Shaping a minibinder against a Megasphaera DUF3343 protein

The target is a DUF3343 domain-containing protein from Megasphaera, and the sequence used here may be just one domain of it.

Target sequence: MTERYGLILFPETREAMTAEKEGRAHGLSVRIVPTPGKLVASCGFSLRYDLTGEDELYQFLQHLSVRTDGWYHASRQGLRTDYERWK

The binder is a helical miniprotein of 91 residues.

Starting design: SEEEDEEIIELMEKIVKEARKIMRKLKKLGSVTEKAEELYRKLQEMKRIVENGDVSPEEKEEIVDKMMKYLYKLFDILEKVEKEEEEEESQ

The target's site combines a helix bearing Thr13, Arg14, Met17, Lys21 and Arg24 with strand residues that include Arg31, Ile32, Val33, Pro34, Phe45 and Arg76. The binder's first helix lies mainly over the strands, and its third mainly against the target helix. All structures and binding changes here are a model's predictions, not experimental observations. Each step mutates the baseline, the best design so far.

Step 1 changes the binder's tyrosine 72 to phenylalanine, phenylalanine 75 to alanine and glutamate 85 to valine. Tyr72 rests on the target's Met17 and Lys21, Phe75 covers its Thr13, Arg14 and Met17, and Glu85 has no lasting contact. The variant is predicted to bind less strongly than the baseline and is dropped. Phe72 keeps only Met17, Ala75 just grazes Arg14, and Val85 stays uninvolved. Thinner packing on the target helix may be the cost.

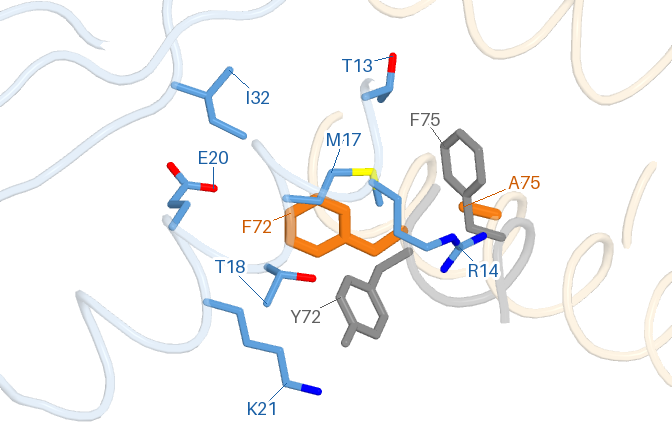
Tyrosine 72 to phenylalanine and phenylalanine 75 to alanine near the target's Arg14, Met17 and Lys21, with old side chains gray, new ones orange and target residues blue. The close-ups each come from a single predicted structure, whose polar contacts are dashed; some don't hold up in repeat predictions, and the text doesn't count them.

Step 2 mutates lysine 14 to arginine, glutamate 51 to arginine and tyrosine 72 to tryptophan. Lys14 lies against the target's Pro34, Gly44 and Phe45, Glu51 has no steady partner, and Tyr72 meets Met17 and Lys21. The predicted verdict is favorable, and all three enter the baseline. The binder's Arg14 keeps the packing and adds hydrogen bonds to the target backbone at Thr35 and Gly44, which suits its multi-donor guanidinium group. Trp72 touches Met17 and Thr18, while Arg51 makes no steady contact. The hydrogen bonds are a plausible, though not isolated, cause.

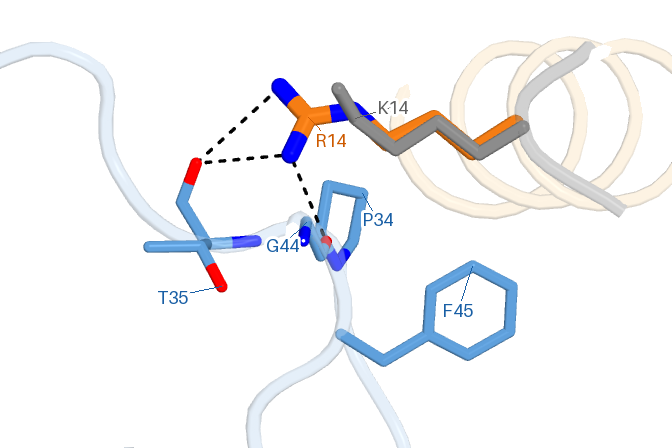
Lysine 14 to arginine beside the target's Pro34, Thr35, Gly44 and Phe45.

Step 3 takes methionine 68 to leucine, tryptophan 72 to phenylalanine and phenylalanine 75 to valine. The outgoing residues touch the target's Ile32, its Met17 and Thr18, and its Thr13, Arg14 and Met17, respectively. The model estimates that binding improves, so this trio is carried forward. Leu68 spans Met17 and Ile32, Phe72 reaches Met17 and Lys21, and Val75 touches only Arg14. These smaller hydrophobic residues may fit together better around Met17. Phe72 also featured in step 1, so its company seems to matter.

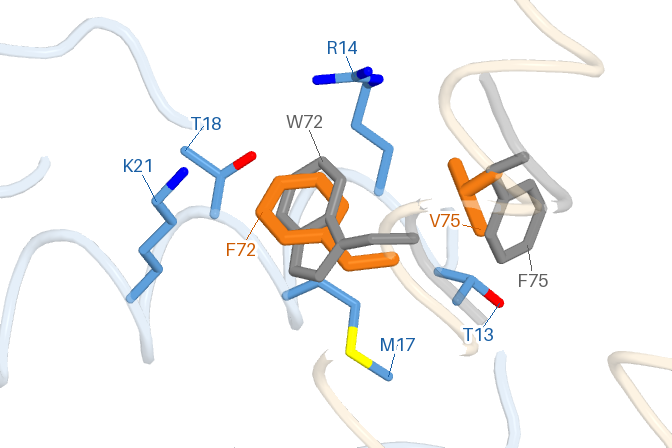
Tryptophan 72 to phenylalanine and phenylalanine 75 to valine by the target's Arg14, Met17 and Lys21.

Step 4 changes glutamate 18 to aspartate and glutamate 79 to histidine. Glu18 hydrogen-bonds to the target's Thr13 and packs against Thr13 and Phe45, while Glu79 forms a salt bridge with the target's Arg14. The modelled interaction is badly undermined, and the baseline stands. Asp18 keeps the hydrogen bond but stops packing on Thr13, and His79 touches Arg14 without a salt bridge. The binder's Asp65 also loses its bridge to the target's Arg24. Aspartate, one carbon shorter, may hold Thr13 only by shifting the binder.

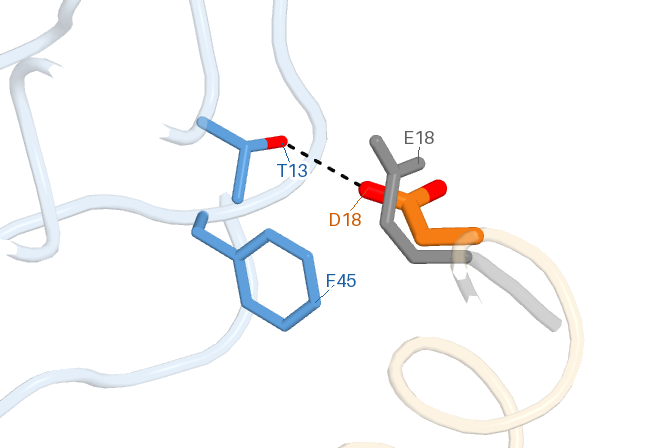
Glutamate 18 to aspartate near the target's Thr13 and Phe45.

Step 5 mutates glutamate 3 to tryptophan and isoleucine 15 to tryptophan. Glu3 pairs with the target's Arg76 and touches its Leu79, and Ile15 sits on its Phe45. The predicted interface is much less stable, so neither is kept. The model cannot place this binder reliably, leaving no contacts to interpret. A lost charge pair and crowding near Phe45 are both possible.

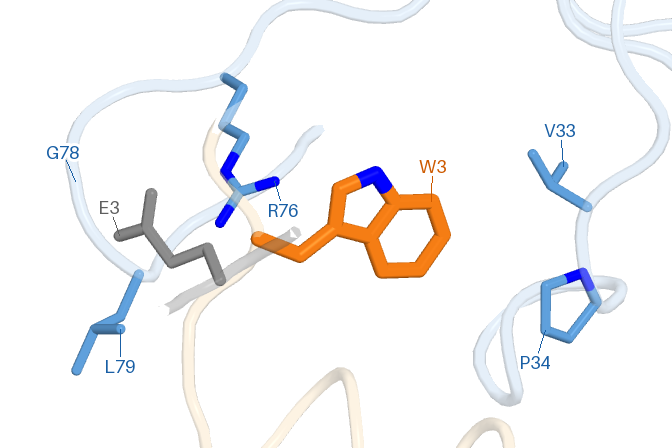
Glutamate 3 to tryptophan near the target's Arg76 and Leu79.

Step 6 tries glutamate 3 to aspartate, glutamate 7 to asparagine and isoleucine 15 to methionine. Glu3 and Ile15 meet the target's Arg76 and Phe45, while Glu7 bridges to its Arg31 and lies over Val33 and Pro34. Against the baseline, the computed result is worse, and the set is discarded. Asp3 retains the salt bridge and Met15 still touches Phe45, but Asn7 merely brushes Pro34. Losing both charge and reach at position 7 is a likely contributor.

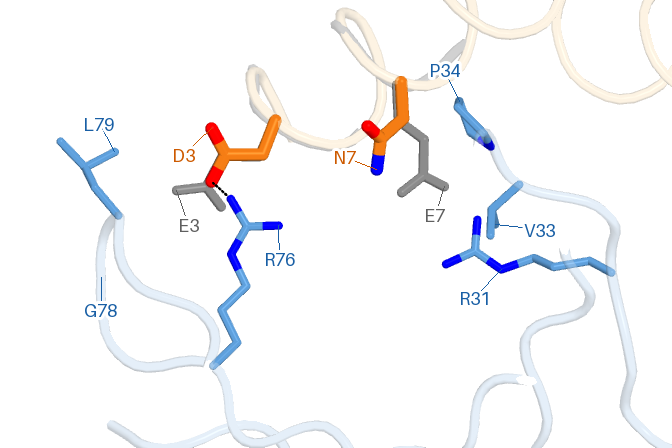
Glutamate 7 to asparagine and glutamate 3 to aspartate by the target's Arg31, Pro34 and Arg76.

Step 7 changes glutamate 7 to alanine, arginine 14 to valine and glutamate 79 to leucine. The glutamates pair with the target's Arg31 and Arg14, and the binder's arginine bonds to the Thr35 and Gly44 backbone. The variant is expected to bind far less strongly and is dropped. Ala7 has no steady contact, Val14 packs on Gly44 and Phe45 without hydrogen bonds, and Leu79 hardly reaches the target. Salt bridges from the binder's Asp65 and Asp76 vanish too, suggesting a broad loss of polar anchoring.

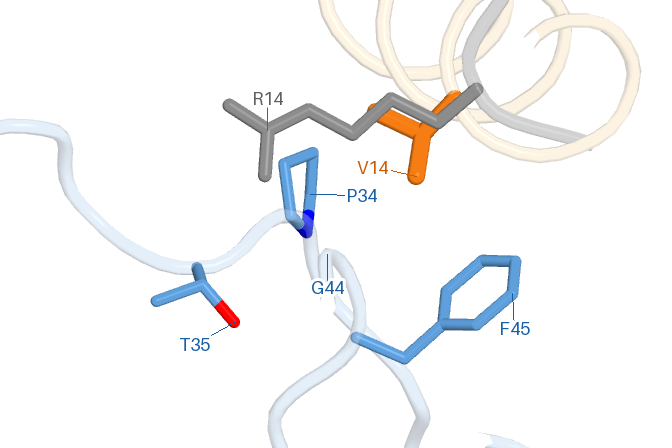
Arginine 14 to valine beside the target's Pro34, Thr35, Gly44 and Phe45.

Step 8 mutates arginine 14 to isoleucine, glutamate 18 to arginine and glutamate 79 to leucine. The originals engage the target's Thr35 and Gly44 backbone, its Thr13 and its Arg14, respectively. The predicted verdict is strongly unfavorable, leaving the baseline unchanged. No trustworthy pose emerges. Isoleucine's side chain cannot hydrogen-bond and position 18 reverses charge, but their shares cannot be separated.

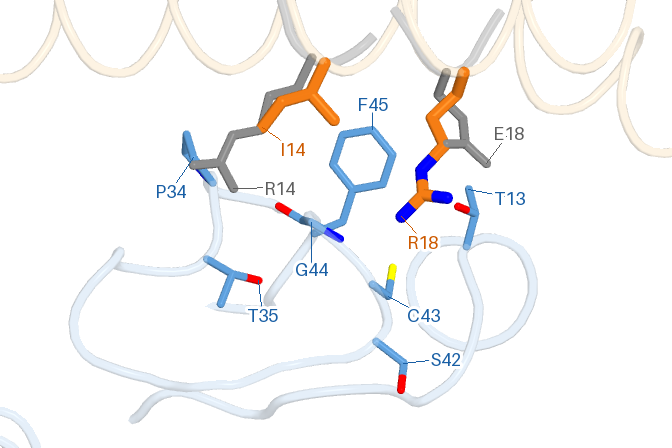
Arginine 14 to isoleucine and glutamate 18 to arginine around the target's Thr13, Gly44 and Phe45.

Step 9 takes glutamate 18 to glutamine, aspartate 65 to serine and leucine 68 to phenylalanine. Glu18 holds the target's Thr13, Asp65 pairs with its Arg24, and Leu68 covers its Met17 and Ile32. The model estimates a large drop in binding, and nothing is retained. Gln18 scarcely touches Thr13, Ser65 has no steady partner, and Phe68 trades Met17 for Phe45. The binder's Leu11 also slips off Ile32, so the ring may disturb the center while two polar links are lost.

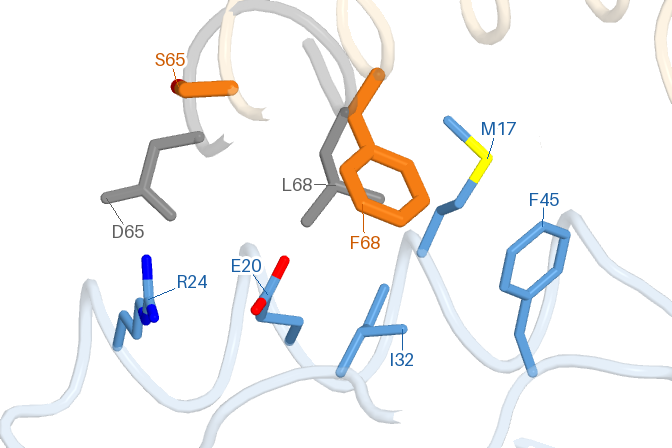
Leucine 68 to phenylalanine and aspartate 65 to serine near the target's Met17, Arg24, Ile32 and Phe45.

Step 10 changes glutamate 3 to serine, glutamate 10 to valine and valine 75 to tyrosine. These positions contact the target's Arg76 and Leu79, its Pro34, and its Arg14, respectively. The interaction is predicted to weaken, so the baseline stays. Ser3 offers Arg76 a hydrogen bond in place of a salt bridge, Val10 still meets Pro34, and Tyr75 adds Thr13. However, the binder's Leu71 leaves Phe45 and its Glu79 stops packing on Arg14, hinting that the large ring displaces its neighbors.

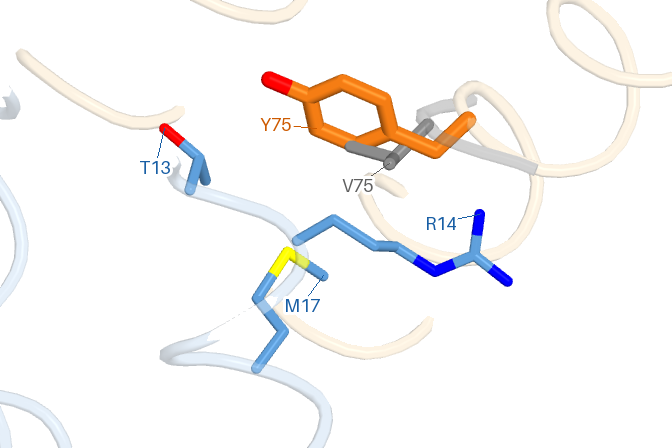
Valine 75 to tyrosine by the target's Thr13, Arg14 and Met17.

Step 11 mutates glutamate 3 to lysine, arginine 14 to phenylalanine and aspartate 76 to lysine. The two acids pair with the target's Arg76 and Arg14, and the binder's arginine grips the backbone at Thr35 and Gly44. The modelled interface is far less stable, and the variant is set aside. Its placement is uncertain, but lysines facing arginines would be expected to repel, and phenylalanine cannot replace the hydrogen bonds.

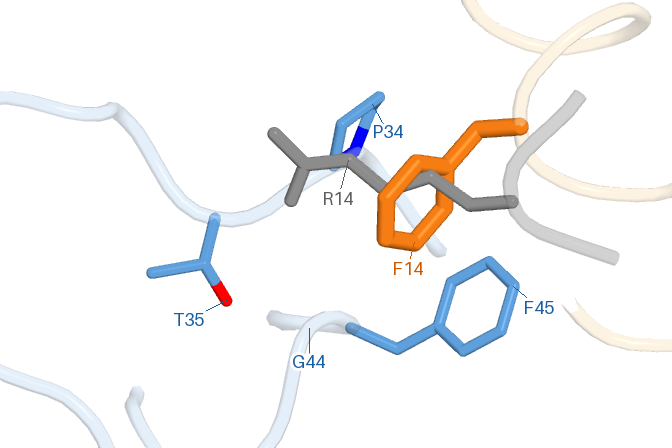
Arginine 14 to phenylalanine beside the target's Pro34, Thr35, Gly44 and Phe45.

Step 12 tries arginine 14 to lysine, leucine 68 to methionine and valine 75 to leucine. The arginine bonds to the target's Thr35 and Gly44, Leu68 touches its Met17 and Ile32, and Val75 meets its Arg14. The prediction comes out worse than the baseline, which remains in place. Met68 and Leu75 keep the same partners, but Lys14 packs only on Pro34 and Phase45-side surface, with no backbone hydrogen bonds. Positive charge alone seems insufficient here.

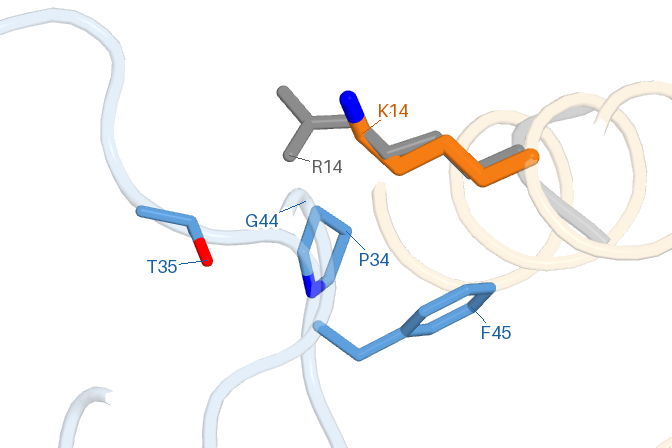
Arginine 14 to lysine beside the target's Pro34, Thr35, Gly44 and Phe45.

Step 13 changes leucine 11 to isoleucine and leucine 68 to methionine. Leu11 nestles among the target's Ile32, Pro34 and Phe45, and Leu68 lies on its Met17 and Ile32. This pair is predicted to bind much less strongly and is not kept. Ile11 gains Val33 but loses Phe45, Met68 moves from Ile32 to Phe45, and the binder's Asp65 loses its salt bridge. Met68 accompanied a smaller decline in step 12, so isoleucine's different branching is the likelier problem.

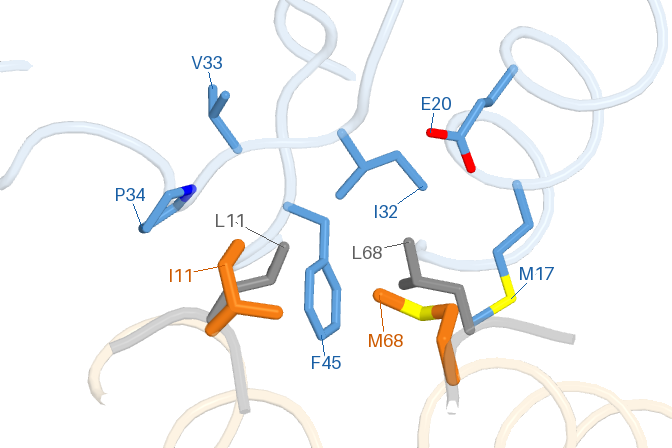
Leucine 11 to isoleucine and leucine 68 to methionine among the target's Met17, Ile32, Pro34 and Phe45.

Step 14 mutates glutamate 3 to aspartate, leucine 11 to tyrosine and phenylalanine 72 to tyrosine. Glu3 pairs with the target's Arg76, Leu11 fills the patch at Ile32, Pro34 and Phe45, and Phe72 rests on Met17 and Lys21. The computed verdict is sharply unfavorable, so all three are discarded. No dependable pose is found. Asp3 and Tyr72 have each appeared in designs that contact the target, which casts suspicion on the bulky Tyr11.

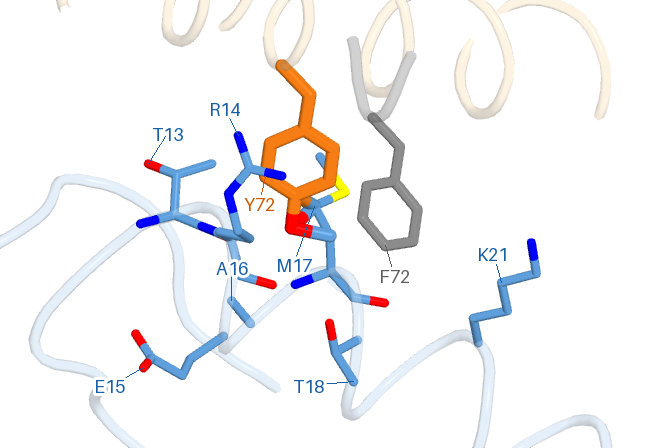
Phenylalanine 72 to tyrosine near the target's Met17, Thr18 and Lys21.

Step 15 takes glutamate 10 to glutamine, valine 75 to alanine and aspartate 76 to glutamine. Glu10 touches the target's Pro34, while Val75 packs against its Arg14 and Asp76 pairs with that arginine. The model estimates greatly diminished binding, and the baseline holds. It cannot settle on a pose, so the cause is unclear, though removing both packing and charge beside the target's Arg14 could contribute.

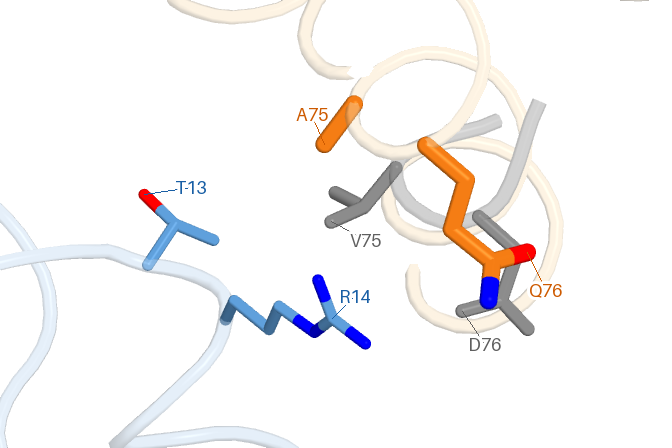
Valine 75 to alanine and aspartate 76 to glutamine by the target's Thr13 and Arg14.

Step 16 changes glutamate 3 to histidine, glutamate 7 to valine and arginine 14 to isoleucine. The glutamates bridge to the target's Arg76 and Arg31, and the arginine bonds to its Thr35 and Gly44. The predicted interaction is severely undermined, and the set is dropped. His3 hydrogen-bonds to Arg76, Val7 touches Pro34, and Ile14 keeps all of arginine's packing partners. Both salt bridges and the backbone bonds are gone, however, and packing apparently cannot compensate.

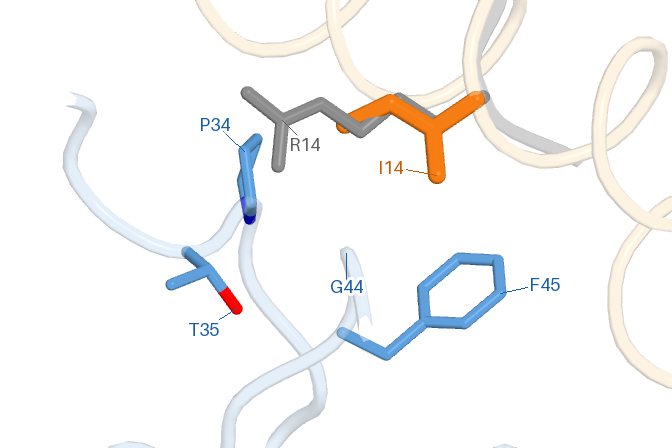
Arginine 14 to isoleucine beside the target's Pro34, Thr35, Gly44 and Phe45.

Step 17 mutates isoleucine 15 to alanine and glutamate 79 to histidine. Ile15 sits on the target's Phe45, and Glu79 packs and pairs with its Arg14. The modelled interface is more stable, and both join the baseline. Ala15 only skims Phe45, His79 touches Arg14 without a salt bridge, and the binder's Leu11 gains Val33. A smaller residue at 15 may let the first helix settle better, though the contacts do not fully explain the gain. His79's presence here also makes Asp18 the stronger suspect in step 4.

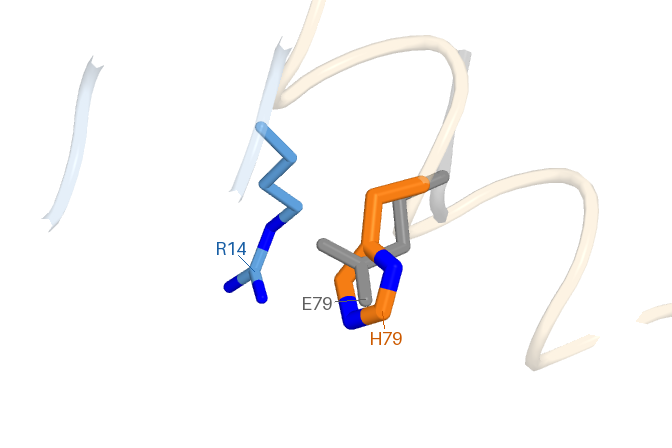
Glutamate 79 to histidine beside the target's Arg14.

This design is the best overall, with a confidently modelled interface and far better predicted binding than the start. It carries Arg14, Ala15, Arg51, Leu68, Phe72, Val75 and His79.

Final design: SEEEDEEIIELMERAVKEARKIMRKLKKLGSVTEKAEELYRKLQEMKRIVRNGDVSPEEKEEIVDKMLKYLFKLVDILHKVEKEEEEEESQ

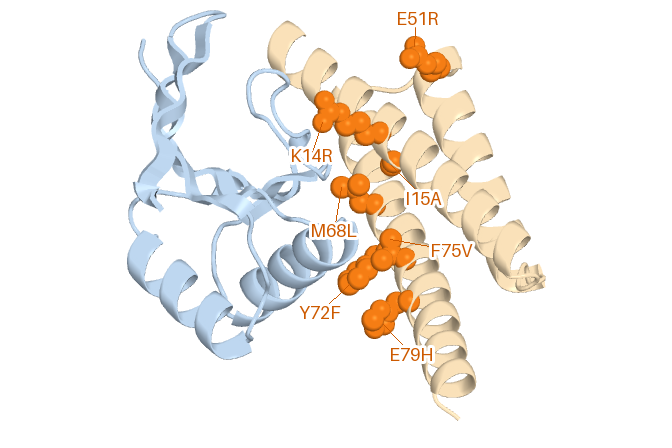
The final complex, with the target pale blue, the binder pale orange and side chains that differ from the start as orange spheres.

Because the mutations came in groups, the lessons are inferences. The predictions favor a hydrophobic center, with the binder's Leu11, Leu68, Leu71 and Phe72 covering the target's Met17, Ile32, Pro34 and Phe45. Beside it, they favor arginine at binder position 14 for the Thr35 and Gly44 backbone, and glutamate at 18 for Thr13. Around the edge, the binder's acidic Glu3, Glu7, Asp65 and Asp76 meet the target's Arg76, Arg31, Arg24 and Arg14, while position 79 can do without its charge. Compact residues suit binder positions 15 and 75, alanine and valine respectively. The predictions disfavor aromatic bulk at 11, 15 and 68, reshaping Leu11, replacing the binder's Arg14 or Glu18, and neutralizing or reversing those four edge acids.